# Tuning a minibinder against a non-specific DNA-binding protein

The target is a non-specific DNA-binding protein, or possibly one domain of it. Its binding site combines helices and loops, with nonpolar patches set among charged side chains. The binder is a 94-residue miniprotein that meets it mainly through its second and third helices. All structures here are modeled, so read every effect on binding as a prediction rather than a measurement.

Target sequence: MKPQIGITENNLKNSVKLLSTVLADEMTLYVKTRKFHWNVSGESFMEIHKLFENHYKQLEVSIDEVAERINKLGGKTIGTMSEFSGLTNLKESPNMYPAQKEMLKELLDDHETVIVELRKDIDTSEKQNMDIGTADFLTALLAQHETIAWILRRYLS

Starting binder: SSDLTPAEEAAARAEVKVMKKNSKAALKKANKNIEKYKGVSEKMYELYKKIRSVSELLITMADGIFAGGLDVEFAQFSIDKKQEKLADLQREAQ

Structure prediction before any mutation:
Amino acid sequence: MKPQIGITENNLKNSVKLLSTVLADEMTLYVKTRKFHWNVSGESFMEIHKLFENHYKQLEVSIDEVAERINKLGGKTIGTMSEFSGLTNLKESPNMYPAQKEMLKELLDDHETVIVELRKDIDTSEKQNMDIGTADFLTALLAQHETIAWILRRYLS
Amino acid sequence: SSDLTPAEEAAARAEVKVMKKNSKAALKKANKNIEKYKGVSEKMYELYKKIRSVSELLITMADGIFAGGLDVEFAQFSIDKKQEKLADLQREAQ
Repeated sequence: MKPQIGITENNLKNSVKLLSTVLADEMTLYVKTRKFHWNVSGESFMEIHKLFENHYKQLEVSIDEVAERINKLGGKTIGTMSEFSGLTNLKESPNMYPAQKEMLKELLDDHETVIVELRKDIDTSEKQNMDIGTADFLTALLAQHETIAWILRRYLS
Repeated sequence: SSDLTPAEEAAARAEVKVMKKNSKAALKKANKNIEKYKGVSEKMYELYKKIRSVSELLITMADGIFAGGLDVEFAQFSIDKKQEKLADLQREAQ
């Protein structure tokens, strides 16, 4: 059943496509954060292990919220690793097992990439898709990523 | 599901093929310039690393579309966004 919520069908489709890329980034970052959570070792291991757990649990919530918003806009939510891999703005590093400081740096770089993309997506949502609800939703997500990036940056200082 | 006609889908897939070819060329040039500017210009080194990254993502997306794991219509927003980012980075490098 198509949404009758004051957004054109074309703009709804554009919002869905935009959000699908956001979902791919959130999912990719989630997997990378989980890999580092499993593999972190060395000094302050328990603290960093728990920090990464806190971050991927936040990402689990964000993933669900983005996926459900796609559905609220009448879209079908993507859900395969192939779709995520094809859409993401993030680079993965298979067969790499970096030391703790390099893990923190890679995750910081990834969160900053997502932040930059979200700023562009907020502008597109508001000004091109005429979808202020998505712009507001993404603004909240942006602030969440800014907090995570700040904490990661503090560990690297 | 796709809203594209078979002809529109064929045209979109042909454009993805061109995109992949252009992205491979950009990747090759980026790899050369990363080595050229390493230890010479931090600005240009970082710029070409960004070009490499976007070029690799475009190639991965194209492969996903051709393998049937990614719907070309769903990918169009990401294609346009990444191609714009690549073009902007290339202009900055000149």

On the target, one helix presents K13, V16, K17 and L18, with K76 and I78 in a nearby loop. Another helical stretch carries E83, G86 and L87 and runs into the loop from T88 to K91. A further helix supplies the acidic pair E117 and D121, along with K120 and T124.

Each trial makes one mutation in the incumbent, meaning the best binder so far, and is judged against it.

## The binder's loop and N-terminus

Trial 1 is L70F, in the loop between binder helices 2 and 3, where leucine rests against target G86 and L87. The mutation is predicted to be harmful, and the starting design remains the incumbent. The phenylalanine cannot be placed reliably, so its contacts are unknown. Glycine lets a partner come close to the backbone, and a rigid ring may fit that surface less easily than leucine does.

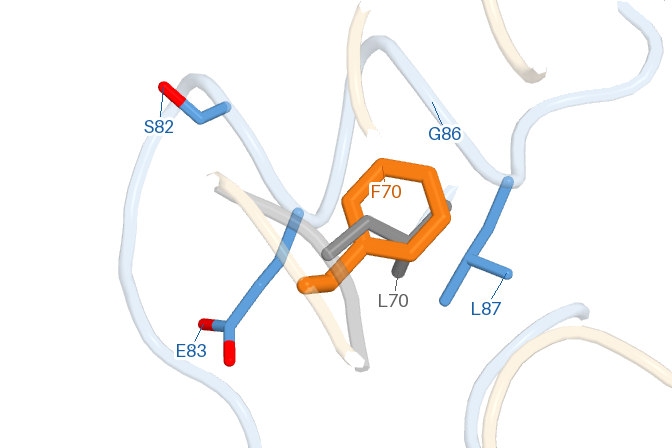
Binder L70F beside target S82, E83, G86 and L87, with the old side chain in gray, the new one in orange and target residues in blue. Here and below, any dashes link polar atoms that lie close in one sampled model; the text follows the consensus of the predictions, so the two can differ.

Trial 2, S1Y, puts a large aromatic residue at the binder's N-terminus, where serine only grazes target K76. This is predicted to be harmless but brings no gain, so serine stays. Tyrosine makes the same glancing contact, probably because a loose chain end does little to hold a ring against the target.

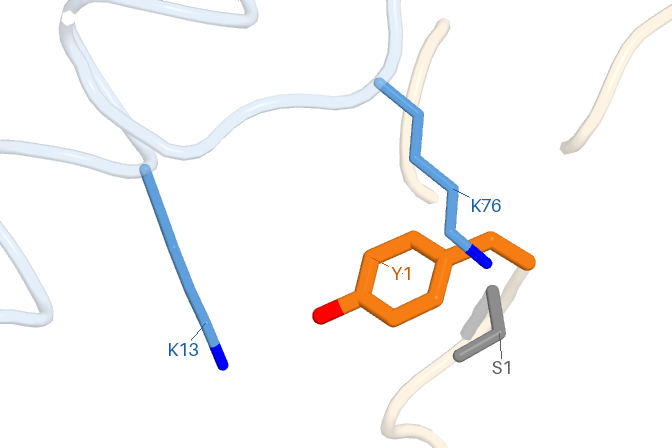
Binder S1Y with target K13 and K76.

## Salt bridges from helices 2 and 3

In trial 3, E56I replaces a helix 2 glutamate that lies against target K91 and forms a salt bridge with it. The change is predicted to be very harmful and is dropped. There is no trustworthy pose for the isoleucine, but a hydrocarbon side chain cannot pair with lysine's charge, which makes the missing salt bridge a likely cause.

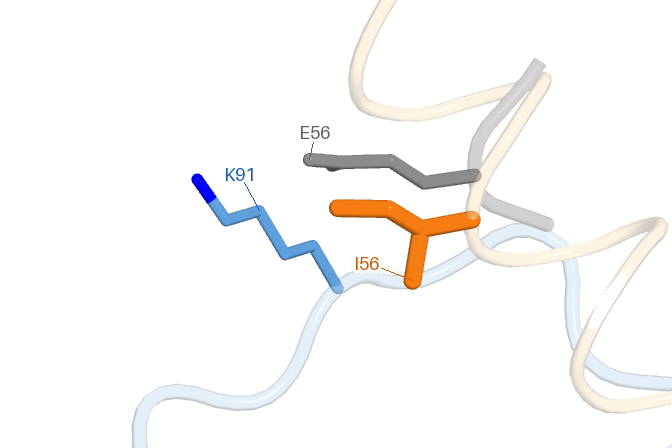
Binder E56I next to target K91.

Trial 4 is K81R on helix 3. The binder's lysine forms salt bridges with target E117 and D121 and leans on K120. Arginine is predicted to be very helpful, and this variant becomes the incumbent. R81 keeps the same partners. Elsewhere, binder K82 gains a hydrogen bond to the backbone of target T88, while binder K85 loses its salt bridge to E117. Arginine's broad guanidinium group can donate hydrogen bonds in several directions, so it may span two carboxylates better than lysine's single amine.

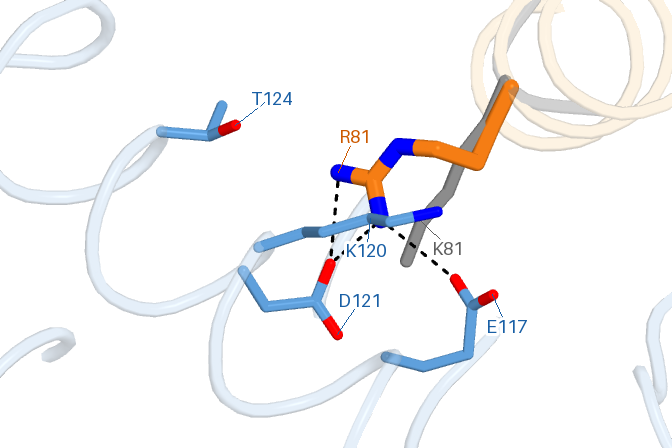
Binder K81R among target E117, K120, D121 and T124.

## Around the target's N89 and K91

Trial 5, S53D, changes a helix 2 serine that only just reaches target K91. Aspartate is predicted to be helpful, making S53D+K81R the incumbent. It sits more fully against K91. No salt bridge is modeled for it, but closer contact and an added negative charge near the lysine plausibly account for the gain.

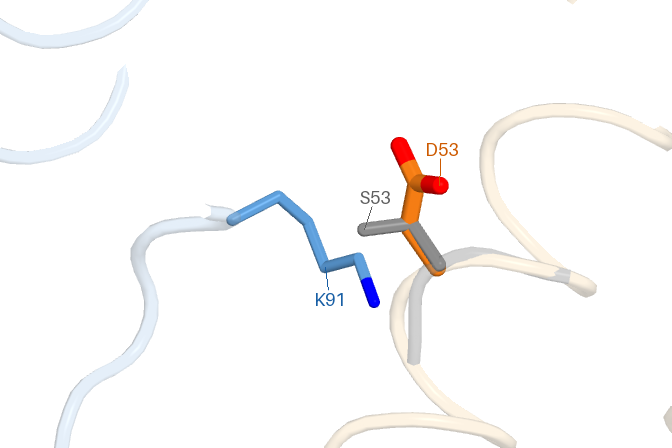
Binder S53D next to target K91.

Trial 6 takes that aspartate, with its contact to target K91, and makes it a tryptophan. D53W is predicted to be harmful, so D53 is retained. The tryptophan touches target L90 and K91 and hydrogen bonds to the backbone of N89. These extra contacts do not explain the decline. A compact acid may simply suit the lysine's surroundings better than a bulky neutral ring.

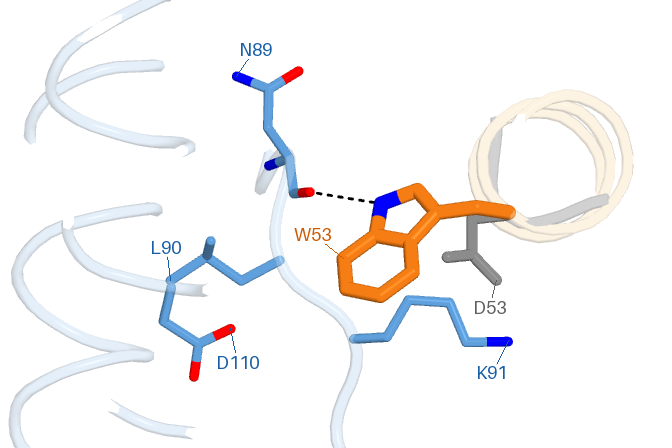
Binder D53W with target N89, L90, K91 and D110.

In trial 7 the mutation is K82Y on helix 3. This lysine hydrogen bonds to the backbone of target L87 and to N89, and also lies along N89. The swap is predicted to be very harmful and is not kept. Modeling gives no dependable placement for tyrosine. My guess is that its stiff ring cannot deliver a donor to the acceptors that a slender, flexible lysine reaches.

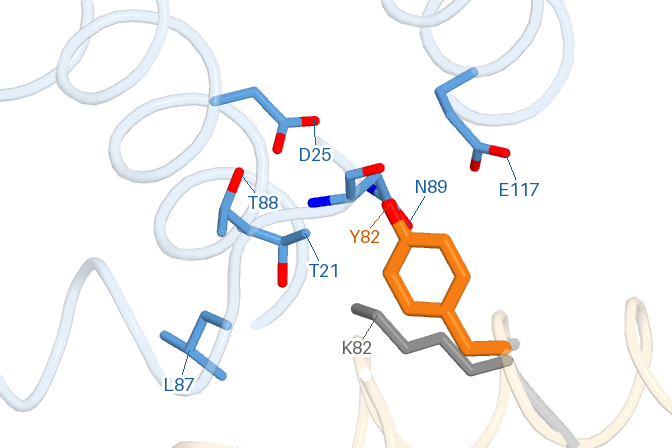
Binder K82Y, overlaid on the incumbent's pose, with target T21, D25, L87, T88, N89 and E117.

## The contact faces of the two binder helices

Trial 8 is F77M, at a helix 3 phenylalanine that covers target K17 and L18. Methionine is predicted to be harmful here, and F77 stays. M77 keeps L18 but loses K17. Binder F74 picks up target K17, S20 and L87, while binder L70 loses a contact it has with target E83 in the incumbent. The flat ring probably covers both the leucine and the hydrocarbon stem of the lysine better than a narrow chain can.

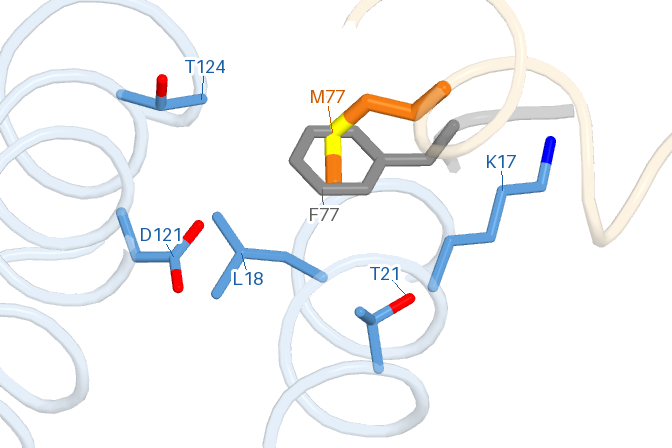
Binder F77M with target K17, L18, T21, D121 and T124.

Back on helix 2, trial 9 makes L57T, where leucine nestles against target N89 and K91. The result is predicted to be very harmful, leaving the incumbent unchanged. Threonine only skims target T88 and K91, and binder L70 again loses target E83. Being shorter and branched close to the backbone, threonine likely leaves a gap against the loop. It is also a poorer helix former.

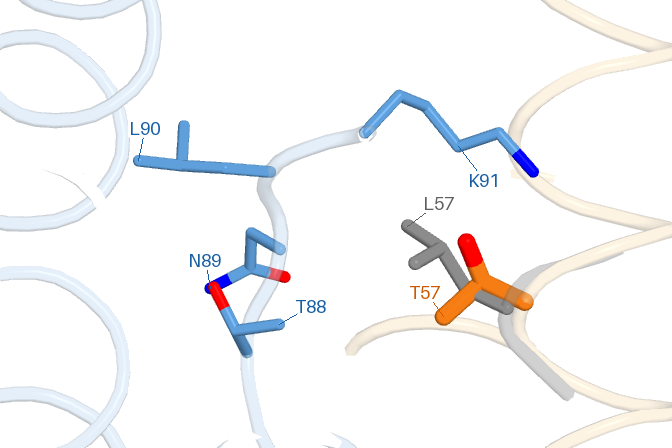
Binder L57T facing target T88, N89, L90 and K91.

Trial 10, K82S, puts a small polar residue in place of the lysine that hydrogen bonds to target N89 and the L87 backbone. It is predicted to be very harmful, so lysine remains. Serine scarcely reaches N89 and makes neither bond. Binder E73 gains a salt bridge with target K17, while binder M61 comes away from target G86. Taken with K82Y, this suggests that the position needs a donor on a long, flexible arm, perhaps a charged one.

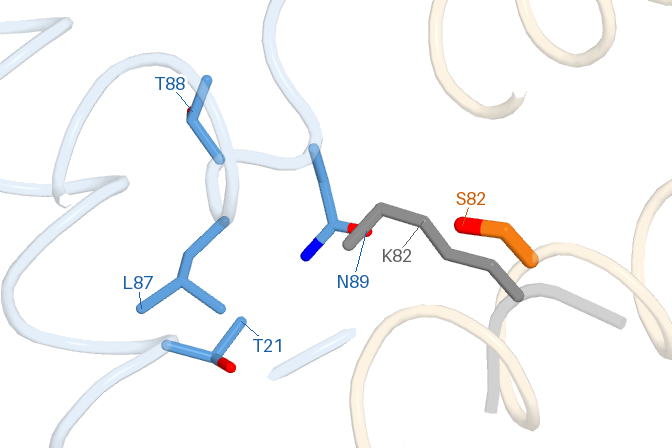
Binder K82S with target T21, L87, T88 and N89.

## The G86 surface and the acidic pair

Trial 11 is L70Y. In the incumbent, this loop leucine touches target E83, G86 and L87. Tyrosine is predicted to be harmful and is set aside. It holds E83 and G86 but loses L87. Binder F74 gains target S20 and L87, and binder M61 loses G86. Both aromatic replacements at position 70 fare worse, which points to a preference for leucine's smaller, branched shape.

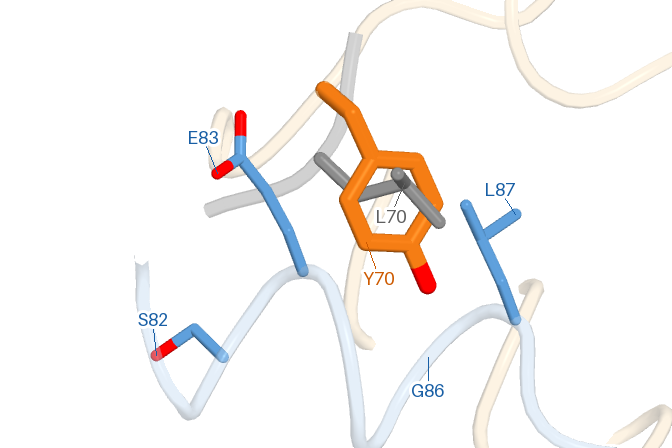
Binder L70Y beside target S82, E83, G86 and L87.

Trial 12, R81M, replaces the arginine that bridges target E117 and D121, rests on K120 and, in this comparison's model, hydrogen bonds to T124. This mutation is predicted to be very harmful, and R81 stays. Methionine retains only the K120 contact. It can imitate arginine's stem but offers the acids no polar partner, so the head group probably supplies most of the benefit.

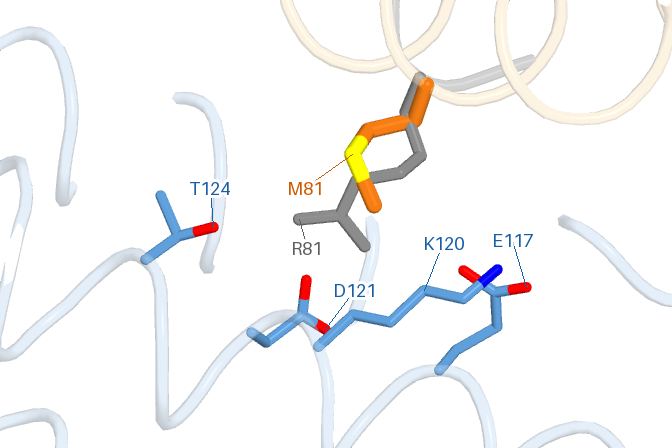
Binder R81M among target E117, K120, D121 and T124.

## The start of binder helix 3

In trial 13, F74Y adds a hydroxyl to a binder ring that contacts target I78. The addition is predicted to be helpful, and the incumbent becomes S53D+F74Y+K81R. Tyrosine keeps I78, also touches target V16, and hydrogen bonds to the backbone of target K76. Loops often leave backbone groups free for such bonds. The gain could come from that bond, from a better seating of the side chain, or from both.

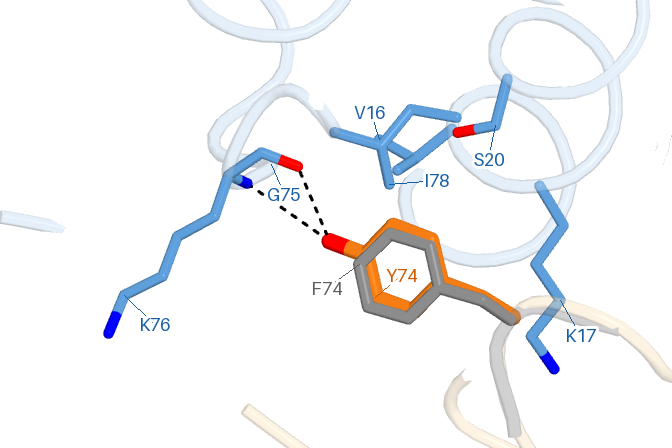
Binder F74Y with target V16, K17, S20, G75, K76 and I78.

Trial 14 reverses a charge next door with E73R. The binder's glutamate makes only faint contact with target K13 and K17. Arginine is predicted to be very harmful, so the glutamate is kept. R73 merely brushes K17, and binder D3 loses its salt bridge to K13. A positive charge facing two lysines is the likely problem. Electrostatic forces act beyond touching distance, so a residue with little direct contact can still matter.

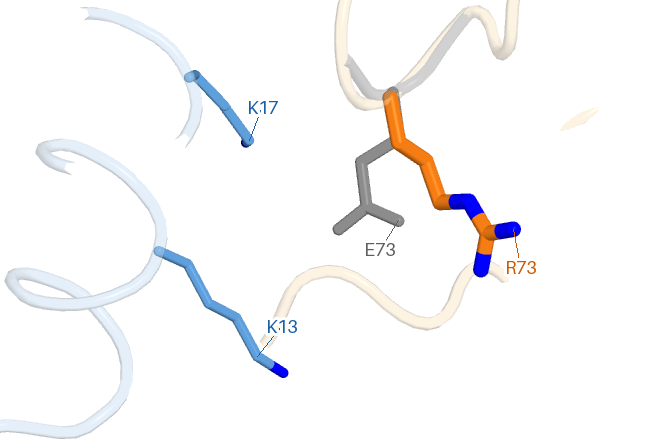
Binder E73R near target K13 and K17.

## Across helices 2 and 3

Trial 15, M61A, trims a helix 2 methionine that lies on target G86. The truncation is predicted to be harmless, with no real improvement, and the incumbent keeps M61. Alanine hardly reaches G86. Binder Y74 gains contact with target S20, and binder K82 loses its hydrogen bond to target N89. Either these shifts offset each other or the lost contacts contribute little.

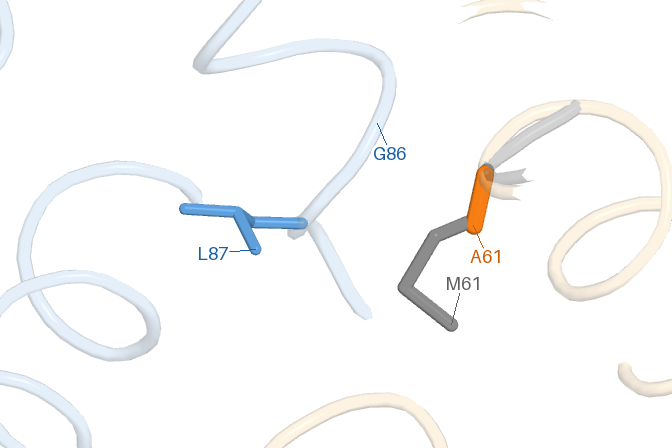
Binder M61A beside target G86 and L87.

Trial 16 is Y74L, replacing the tyrosine that touches target V16 and I78 and bonds to the K76 backbone. Leucine is predicted to be harmless, ranking about level, so Y74 carries on. L74 gives up those contacts and settles against target K17. Neither the ring nor its hydrogen bond therefore seems essential. Tyrosine and leucine may each find a workable fit, though the contacts do not show why the two are comparable.

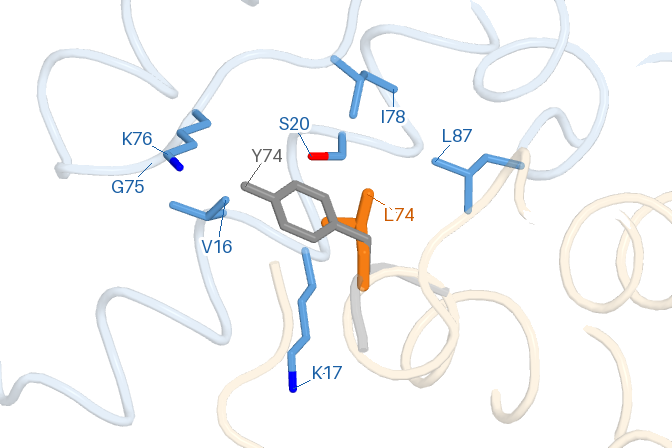
Binder Y74L with target V16, K17, S20, G75, K76, I78 and L87.

Trial 17, R81Q, substitutes a neutral amide for the arginine that pairs with target E117 and D121 and lies against K120. Glutamine is predicted to be harmful and is not adopted. It hydrogen bonds to target N89 and E117 but forms no salt bridges. The penalty is smaller than methionine's, consistent with hydrogen bonding recovering part of arginine's contribution. Since lysine also ranks well below arginine, head-group geometry appears to matter along with charge.

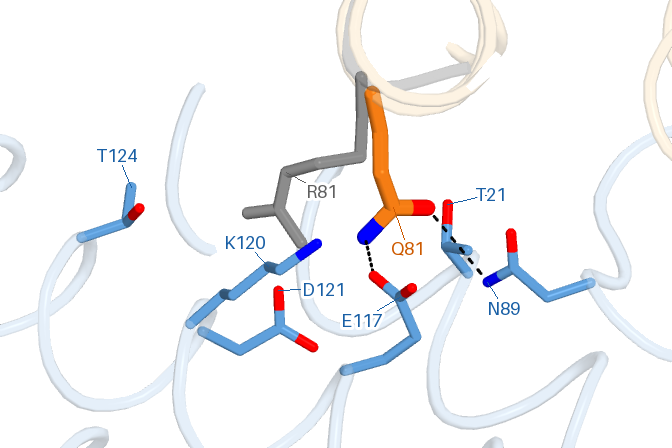
Binder R81Q with target T21, N89, E117, K120, D121 and T124.

## The interface as a whole

The best design is S53D+F74Y+K81R. It is predicted to bind far better than the starting design, and its interface is modeled with confidence.

Final binder: SSDLTPAEEAAARAEVKVMKKNSKAALKKANKNIEKYKGVSEKMYELYKKIRDVSELLITMADGIFAGGLDVEYAQFSIDRKQEKLADLQREAQ

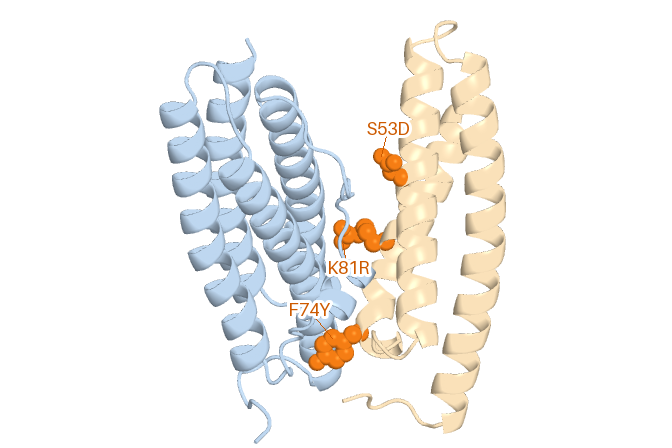
The whole final complex, with the target in pale blue, the binder in pale orange and the side chains of S53D+F74Y+K81R as orange spheres.

The predictions favor a binder with two long basic side chains on helix 3: arginine at 81 to span target E117 and D121, and lysine at 82 to reach the target's L87 backbone and N89. On helix 2, they favor surrounding target K91 with glutamate at 56, a compact acid at 53 and leucine at 57, which also covers N89.

For packing, the preferred binder residues are leucine at 70 against target G86 and L87, and phenylalanine at 77 over target K17 and L18. Position 74 favors tyrosine over phenylalanine, with leucine about as good as tyrosine. Binder positions 1 and 61 look tolerant, although each is tested with only one substitution.

The models argue against aromatic rings at binder positions 70 and 82, tryptophan at 53, short polar residues at 57 and 82, and methionine at 77. They also disfavor neutral replacements at 56 and 81, and a positive charge at 73, where the binder faces target K13 and K17.